Side-chain changes in a nanobody against ribosomal protein uL29

The site was a helical surface on which hydrophobic side chains lay among many charged ones, so a binder had to cover a greasy patch while accommodating the arginines, lysines and aspartates around it. The target was large ribosomal subunit protein uL29 from an unclassified member of the Parcubacteria group.

Target sequence: MKQKKVRERTDDDLRDLFIQLKERLRVLRFDLAAGKVKNVREIRSVKKDIARILTEIRSRNKKQEASDK

Starting nanobody: QVQLVETGGGLVQAGGSLRLSCAASGNISRFPIMGWYRQAPGKQRELVAAITSFGRARYADSVQGRFTISRDNAKNAVYLQMNSLTPEDTAVYFCNAVGLSRRVPGEIDDYWGQGTQVTVSS

This is the structural model for those sequences.
Amino acid sequence: MKQKKVRERTDDDLRDLFIQLKERLRVLRFDLAAGKVKNVREIRSVKKDIARILTEIRSRNKKQEASDK
Amino acid sequence: QVQLVETGGGLVQAGGSLRLSCAASGNISRFPIMGWYRQAPGKQRELVAAITSFGRARYADSVQGRFTISRDNAKNAVYLQMNSLTPEDTAVYFCNAVGLSRRVPGEIDDYWGQGTQVTVSS
Repeated sequence: MKQKKVRERTDDDLRDLFIQLKERLRVLRFDLAAGKVKNVREIRSVKKDIARILTEIRSRNKKQEASDK
Repeated sequence: QVQLVETGGGLVQAGGSLRLSCAASGNISRFPIMGWYRQAPGKQRELVAAITSFGRARYADSVQGRFTISRDNAKNAVYLQMNSLTPEDTAVYFCNAVGLSRRVPGEIDDYWGQGTQVTVSS
């Protein structure tokens, strides 16, 4: 699930997905500190998804400034 | 390392207003999303408001219409205007900034301030 899925979302969806993933990451990190997290790969995957969302937000801001539509 | 410093907290009577400020030591233009969270005693930290670099804001349902988040790149700061305060708004308020790591590709930088106390008396 890469940039194709991220690019398909509206600006509001990206903001909201970021908020959801950030909360998920907080819970996963808390559970890891308590010894409850079973899958460190999920923490890494969530961080990568957040990074993709942040990248797309920056890209859209740049395109909006160009106003090529 | 970015430092975030919250100011503007304090004691206010119900119905009153406060304006929180979050000053950053680094250029906030590097953060696609910044926001405010709060934590009341005995509760988990919760989102209050978030704003993107292009100005799209989202608010928690409990503050919609009363609070306004804003972002001023020239002053390198993010603000939270809080109106019509109630005792349920009493909490420590934290500023948050999230961006892409400049040190480790594929990682994120997630910065938090130390918080400012807001107390709303009935």

Nothing was measured in the lab, and every structure and outcome here was a computed prediction. Residues were numbered sequentially along each chain, without an antibody numbering scheme. All changes were made in the nanobody, and each variant was compared with the template, the best design up to that point.

Val98Leu lengthened a CDR3 side chain that rested against target Phe18 and Lys22. With this change, the binder was expected to bind far less tightly, and it was not carried forward. The variant had no reliable pose from which to read contacts, but the extra carbon may have crowded a closely fitted spot.

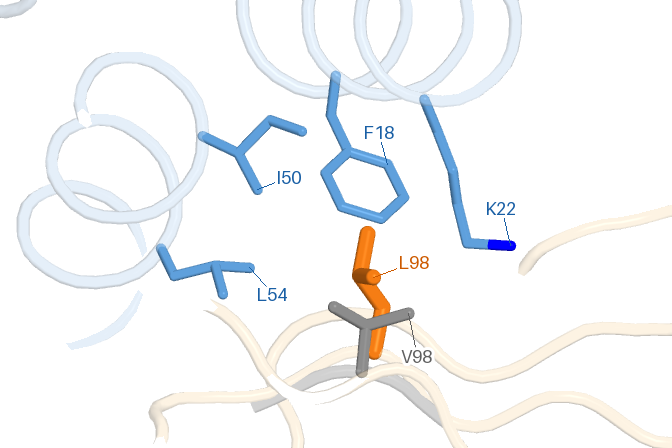
Val98Leu overlaid on the template pose near target Phe18 and Lys22, with the old side chain gray, the new one orange and target residues blue. Here and below, any dashes link polar atoms that lie close in one sampled model; the text follows the consensus of the predictions, so the two can differ.

Arg58Met and Asp110Arg were tried together. In CDR2, binder Arg58 lay against target Arg15, Asp16 and Ile19 and formed a salt bridge with that aspartate, while Asp110 in CDR3 paired with target Lys22. Under these changes, predicted binding was much worse, and the template stayed. The docking was uncertain. An arginine facing Lys22 could have turned attraction into repulsion, though neither change was tested alone.

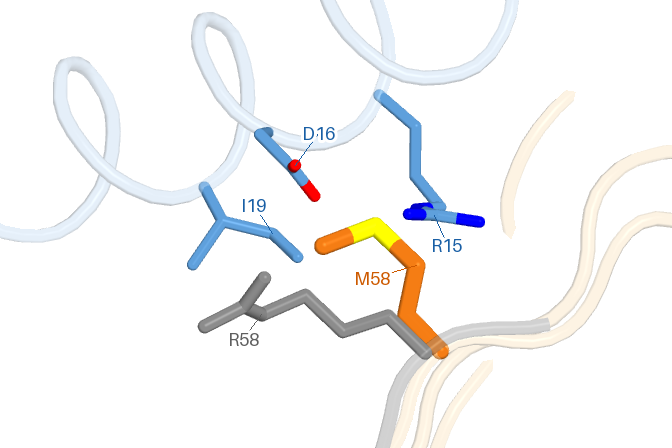
Arg58Met overlaid on the template pose beside target Arg15, Asp16 and Ile19.

Arg58Glu reversed the charge of the same binder arginine, the partner of target Asp16. The variant showed reduced binding in the prediction and was dropped. No dependable pose emerged, but a carboxylate placed near Asp16 would plausibly be repelled.

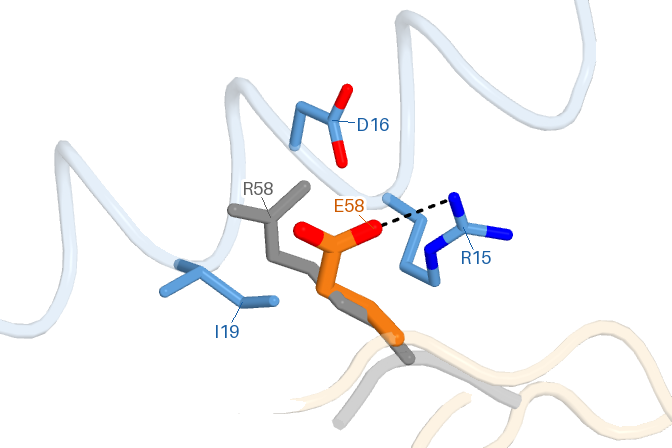
Arg58Glu with target Arg15, Asp16 and Ile19.

Phe54Trp enlarged a CDR2 ring that touched target Asp11 and Ile57, and Asp110Gln removed the charge facing target Lys22. This variant was a weaker predicted binder than the template and was set aside. Its position on the target was unresolved. Either the bulk of the indole or the loss of the ion pair could have been responsible.

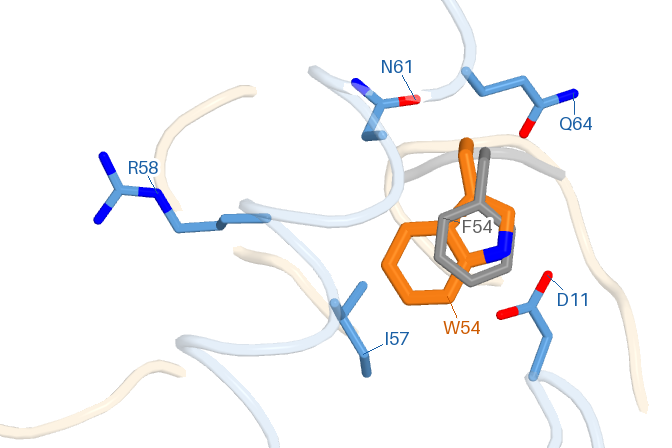
Phe54Trp overlaid on the template pose near target Asp11, Ile57 and Asn61.

Arg56Asn, Glu107Arg and Asp110Tyr replaced three residues that formed salt bridges with target Asp12, Lys47 and Lys22, respectively. Binder Arg56 also sat near the like charge of target Arg15. Due to these changes, the modelled interaction was undermined, and none was kept. The model could not place the variant with confidence. Giving up three ion pairs and setting an arginine opposite Lys47 probably outweighed any relief near Arg15.

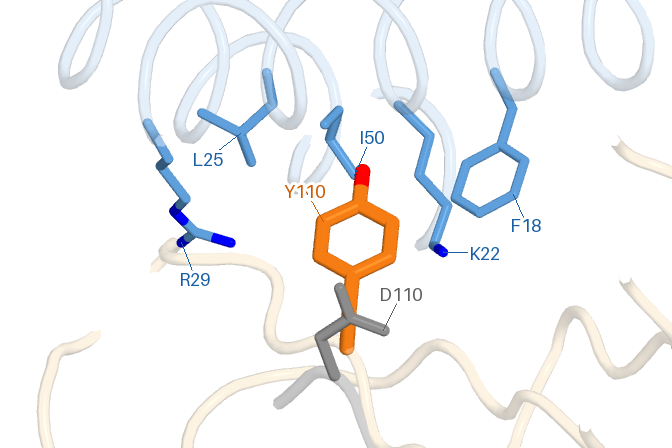
Asp110Tyr overlaid on the template pose near target Phe18, Lys22 and Arg29.

Ile33Phe altered a CDR1 residue in contact with target Phe18 and Ile57, and Gly106Tyr added a ring where CDR3 only grazed target Lys47, Lys48 and Ala51. With both, the binder was expected to bind about as tightly, so the template was retained. Phe33 kept target Phe18 and traded Ile57 for Ile19, Tyr106 remained peripheral, and binder Ile108 reached target Leu54. One hydrophobic contact seemed to have stood in for another.

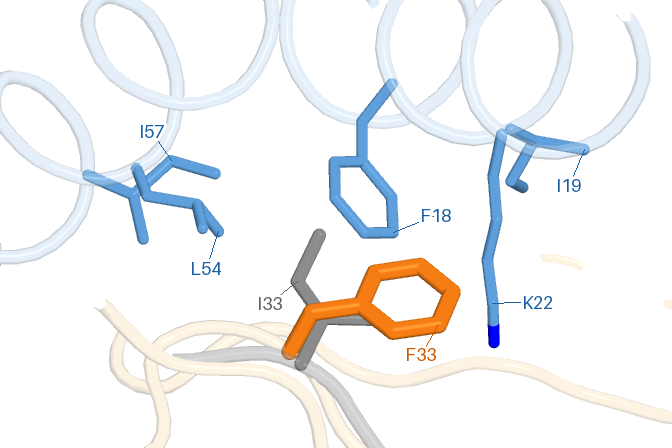
Ile33Phe among target Phe18, Ile19 and Ile57.

Ile33Ser put a small polar group against target Phe18 and Ile57. It came with Ala57Thr, at a CDR2 residue whose backbone hydrogen-bonded to target Arg15. Under this pair, computed binding was far worse, and both were discarded. There was no trustworthy pose. Serine may have left the hydrophobic patch uncovered, or the branched threonine may have disturbed the backbone bond.

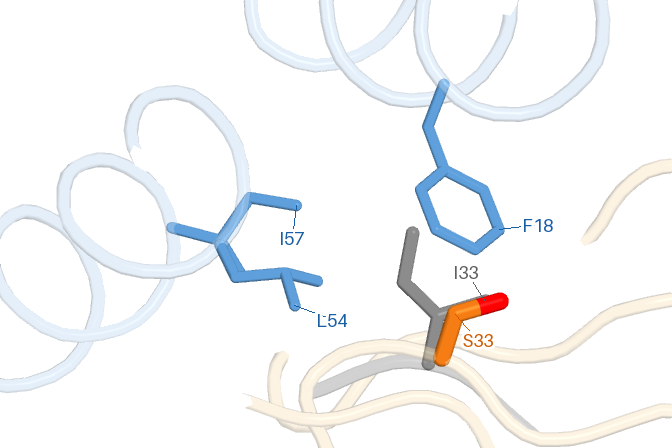
Ile33Ser overlaid on the template pose near target Phe18, Leu54 and Ile57.

Asn96Leu, Gly99Asp and Leu100Phe all fell in CDR3. Asn96 hydrogen-bonded to target Lys22, Gly99 brushed target Leu54, and Leu100 sat on target Ala51, Leu54 and Thr55. The variant showed greatly reduced predicted binding and was not pursued. With no settled pose, the cause remained open: leucine could not supply the hydrogen bond, aspartate brought charge near a hydrophobic residue, and phenylalanine needed more room.

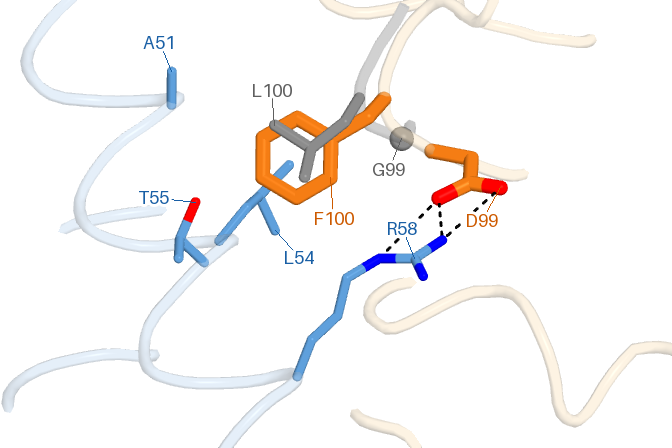
Leu100Phe and Gly99Asp with target Ala51, Leu54, Thr55 and Arg58.

Ile108Val trimmed one carbon from a CDR3 side chain that covered target Ile50 and Ala51. This variant was predicted to be a much weaker binder than the template, and isoleucine stayed. The docking was again unreliable. So large an effect from a single small change suggested that the full reach of isoleucine was needed to fill this spot.

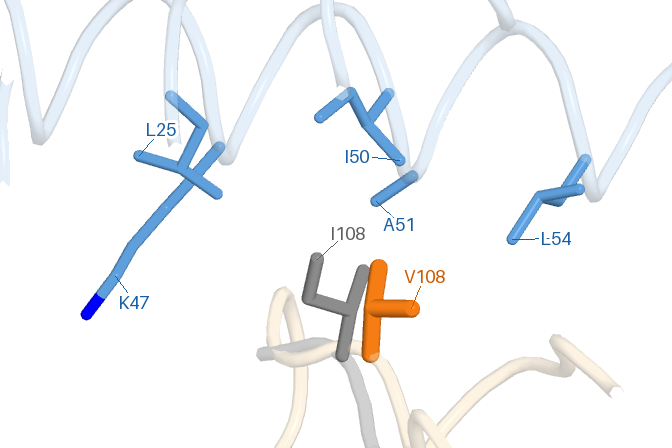
Ile108Val near target Ile50, Ala51 and Leu54.

Ile33Asp introduced a charge at the contact with target Phe18 and Ile57, while Arg56Lys kept the positive charge that paired with target Asp12. Due to the two changes, the predicted interaction was weakened, and the template stood. No clear binding mode was found. The cost of burying a carboxylate seemed the likelier cause, although the lysine could have contributed.

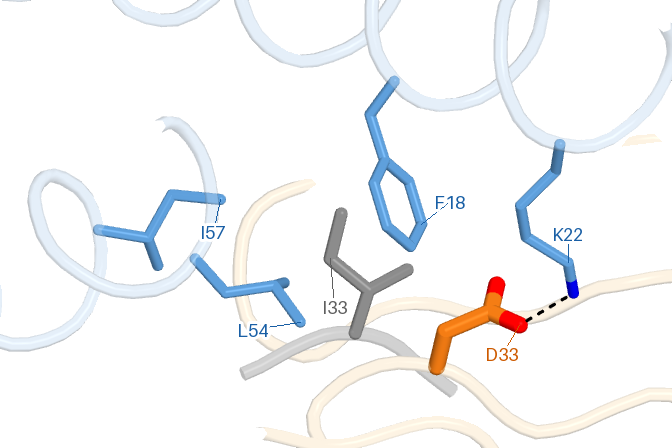
Ile33Asp near target Phe18, Leu54 and Ile57.

Pro32Ala and Ile33Arg changed adjacent CDR1 residues, the proline touching target Leu54 and Ile57 and the isoleucine touching target Phe18 and Ile57. With these changes, the binder was expected to bind less tightly, and neither was adopted. The pose was too uncertain to interpret. Arginine was probably a poor match for the hydrophobic patch, and losing proline may also have loosened the loop.

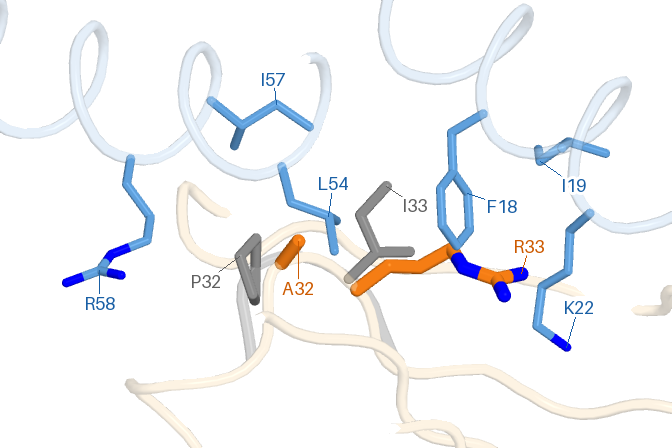
Ile33Arg and Pro32Ala overlaid on the template pose near target Phe18, Leu54 and Ile57.

Pro32Asp and Ile33Val changed the same two residues over target Phe18, Leu54 and Ile57, and Arg58Tyr replaced the binder arginine that met target Arg15, Asp16 and Ile19. Under all three, predicted binding was better, and this variant became the template. Asp32 still touched target Leu54 and formed a salt bridge with the target's Arg58. Val33 kept only target Phe18, and Tyr58 only target Arg15.

Elsewhere, binder Leu100 and Ile108 gained contacts with target Arg58 and Lys47, respectively, and Asp110 added a salt bridge to target Arg29. In CDR2, binder Thr52, Phe54 and Arg56 lost their respective contacts with target Arg15, Asp11 and Asp12. The new ion pairs may have driven the gain, but no single change could be credited. The salt bridge to target Asp16 appeared dispensable in this setting.

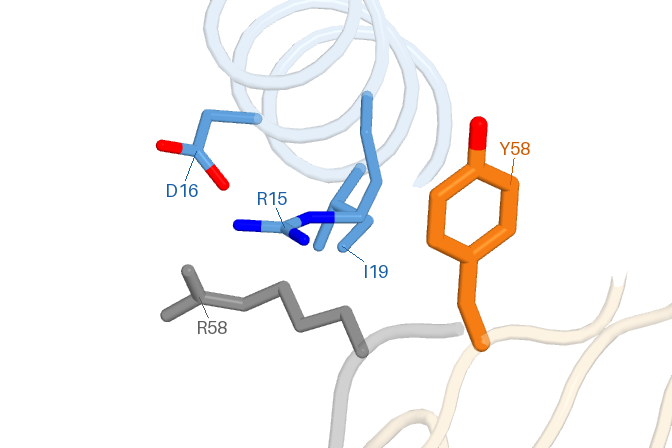
Arg58Tyr with target Arg15, Asp16 and Ile19.

Arg56Glu reversed a charge that now only skimmed target Asp11, and Asp110Ser removed the carboxylate shared by target Lys22 and Arg29. The variant showed sharply reduced binding in the model and was dropped. It had no credible pose. Two salt bridges were forfeited and an acid was brought near the target's aspartates, either of which could have been costly.

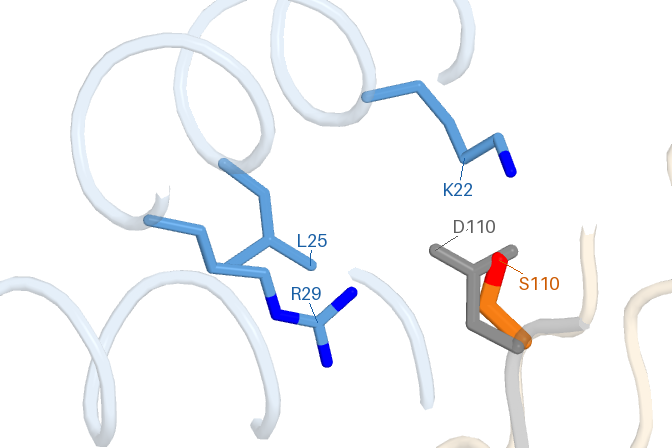
Asp110Ser overlaid on the template pose near target Lys22, Leu25 and Arg29.

Asn96Asp charged the residue that hydrogen-bonded to target Lys22, and Leu100Phe enlarged the one lying on target Ala51, Leu54 and Arg58. This variant was a weaker predicted binder than the template, which was kept. Asp96 formed a salt bridge with Lys22, binder Tyr37 also met that lysine, and Phe100 retained the leucine's partners. These contacts did not explain the decline.

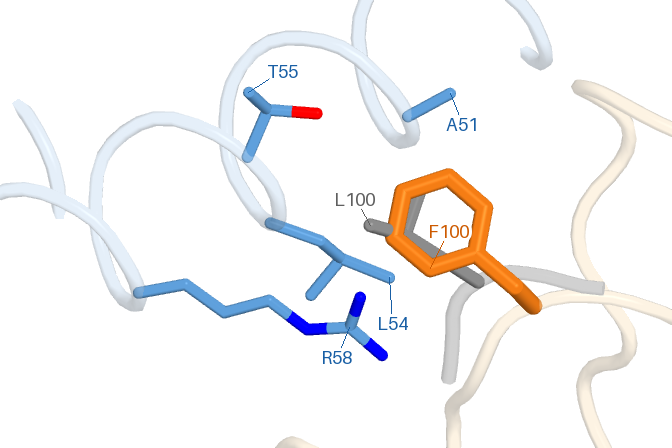
Leu100Phe against target Ala51, Leu54 and Arg58.

Tyr58Ala removed the binder ring that leaned on target Arg15. Due to this change, the modelled interaction was reinforced, and the variant became the template. Ala58 still touched Arg15. Binder Arg30 gained a backbone hydrogen bond to target Arg58, and Asp32 and Ala50 met target Ile57 and Ile19, respectively. Lost were the contacts of binder Phe54 with target Asn61 and Ile108 with target Lys47, along with the Asp110 bridge to target Arg29. The smaller side chain may have let the nanobody settle more favorably against the helices.

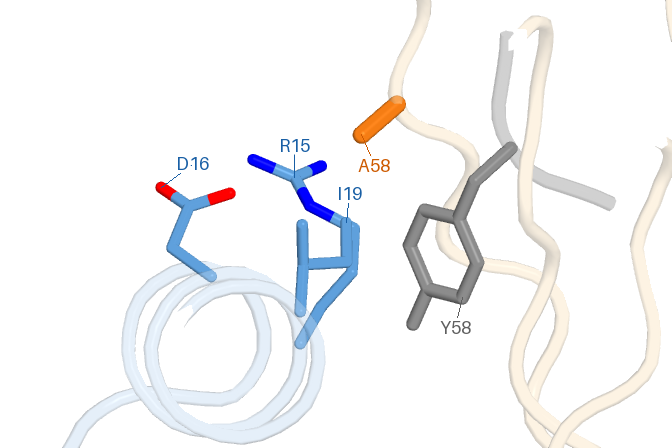
Tyr58Ala beside target Arg15, Asp16 and Ile19.

Met34Leu changed a CDR1 residue with no consistent target contact, and Phe54Leu replaced the ring lying on target Asp11, Ile57 and Arg60. With both, the binder was expected to bind more tightly, and they were carried forward. Leu34 remained off the interface, while binder Leu54 kept the ring's partners and added target Asn61. Binder Gln44 and Arg56 gained packing against target Arg26 and Arg15, respectively, whereas Asp32, Ser53 and Val98 lost it with target Ile57, Asn61 and Lys22. Leucine may have fitted better at position 54, but an internal effect of Leu34 could not be excluded.

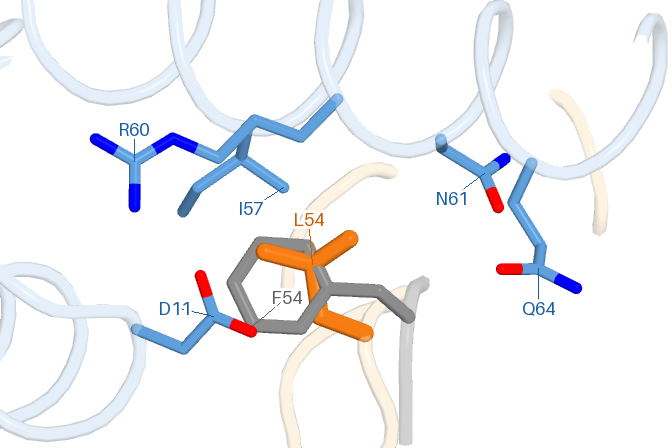
Phe54Leu among target Asp11, Ile57, Arg60 and Asn61.

That variant was the best overall, with a confidently modelled interface and far better predicted binding than the start. It carried Pro32Asp, Ile33Val, Met34Leu, Phe54Leu and Arg58Ala.

Final nanobody: QVQLVETGGGLVQAGGSLRLSCAASGNISRFDVLGWYRQAPGKQRELVAAITSLGRAAYADSVQGRFTISRDNAKNAVYLQMNSLTPEDTAVYFCNAVGLSRRVPGEIDDYWGQGTQVTVSS

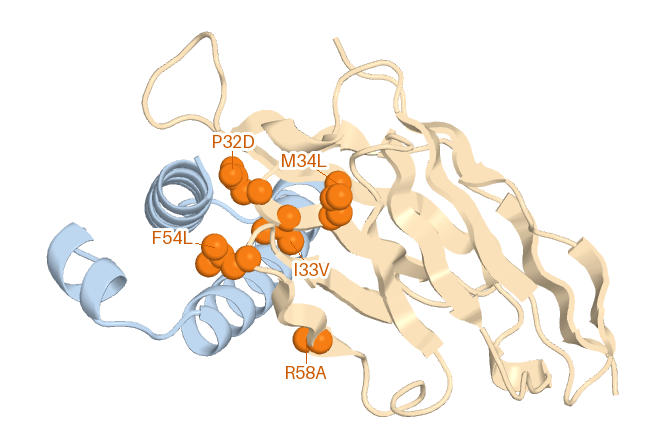
The whole final complex, with the target pale blue, the binder pale orange and side chains that differ from the start shown as orange spheres.

The predictions favored closely sized aliphatic side chains over the target's hydrophobic patch: binder Val33 and Val98 on target Phe18, Leu100 and Ile108 around target Ile50, Ala51 and Leu54, and binder Leu54 on target Ile57. Single changes gave the clearest evidence, supporting valine over leucine at binder position 98, isoleucine over valine at 108, and alanine over tyrosine at 58.

Around that patch, the favored design matched the target's charges. Binder Asp32, Glu107 and Asp110 paired with target Arg58, Lys47 and Lys22, respectively, and binder Arg56 paired with target Asp11 and Asp12. Hydrogen bonds from binder Asn96, Gln44 and the Ala57 backbone reached target Lys22, Arg26 and Arg15. The predictions argued against glutamate at binder position 58 and, on the weaker evidence of combined changes, against polar or charged residues at 33, phenylalanine at 100, and any loss of the carboxylate at 110.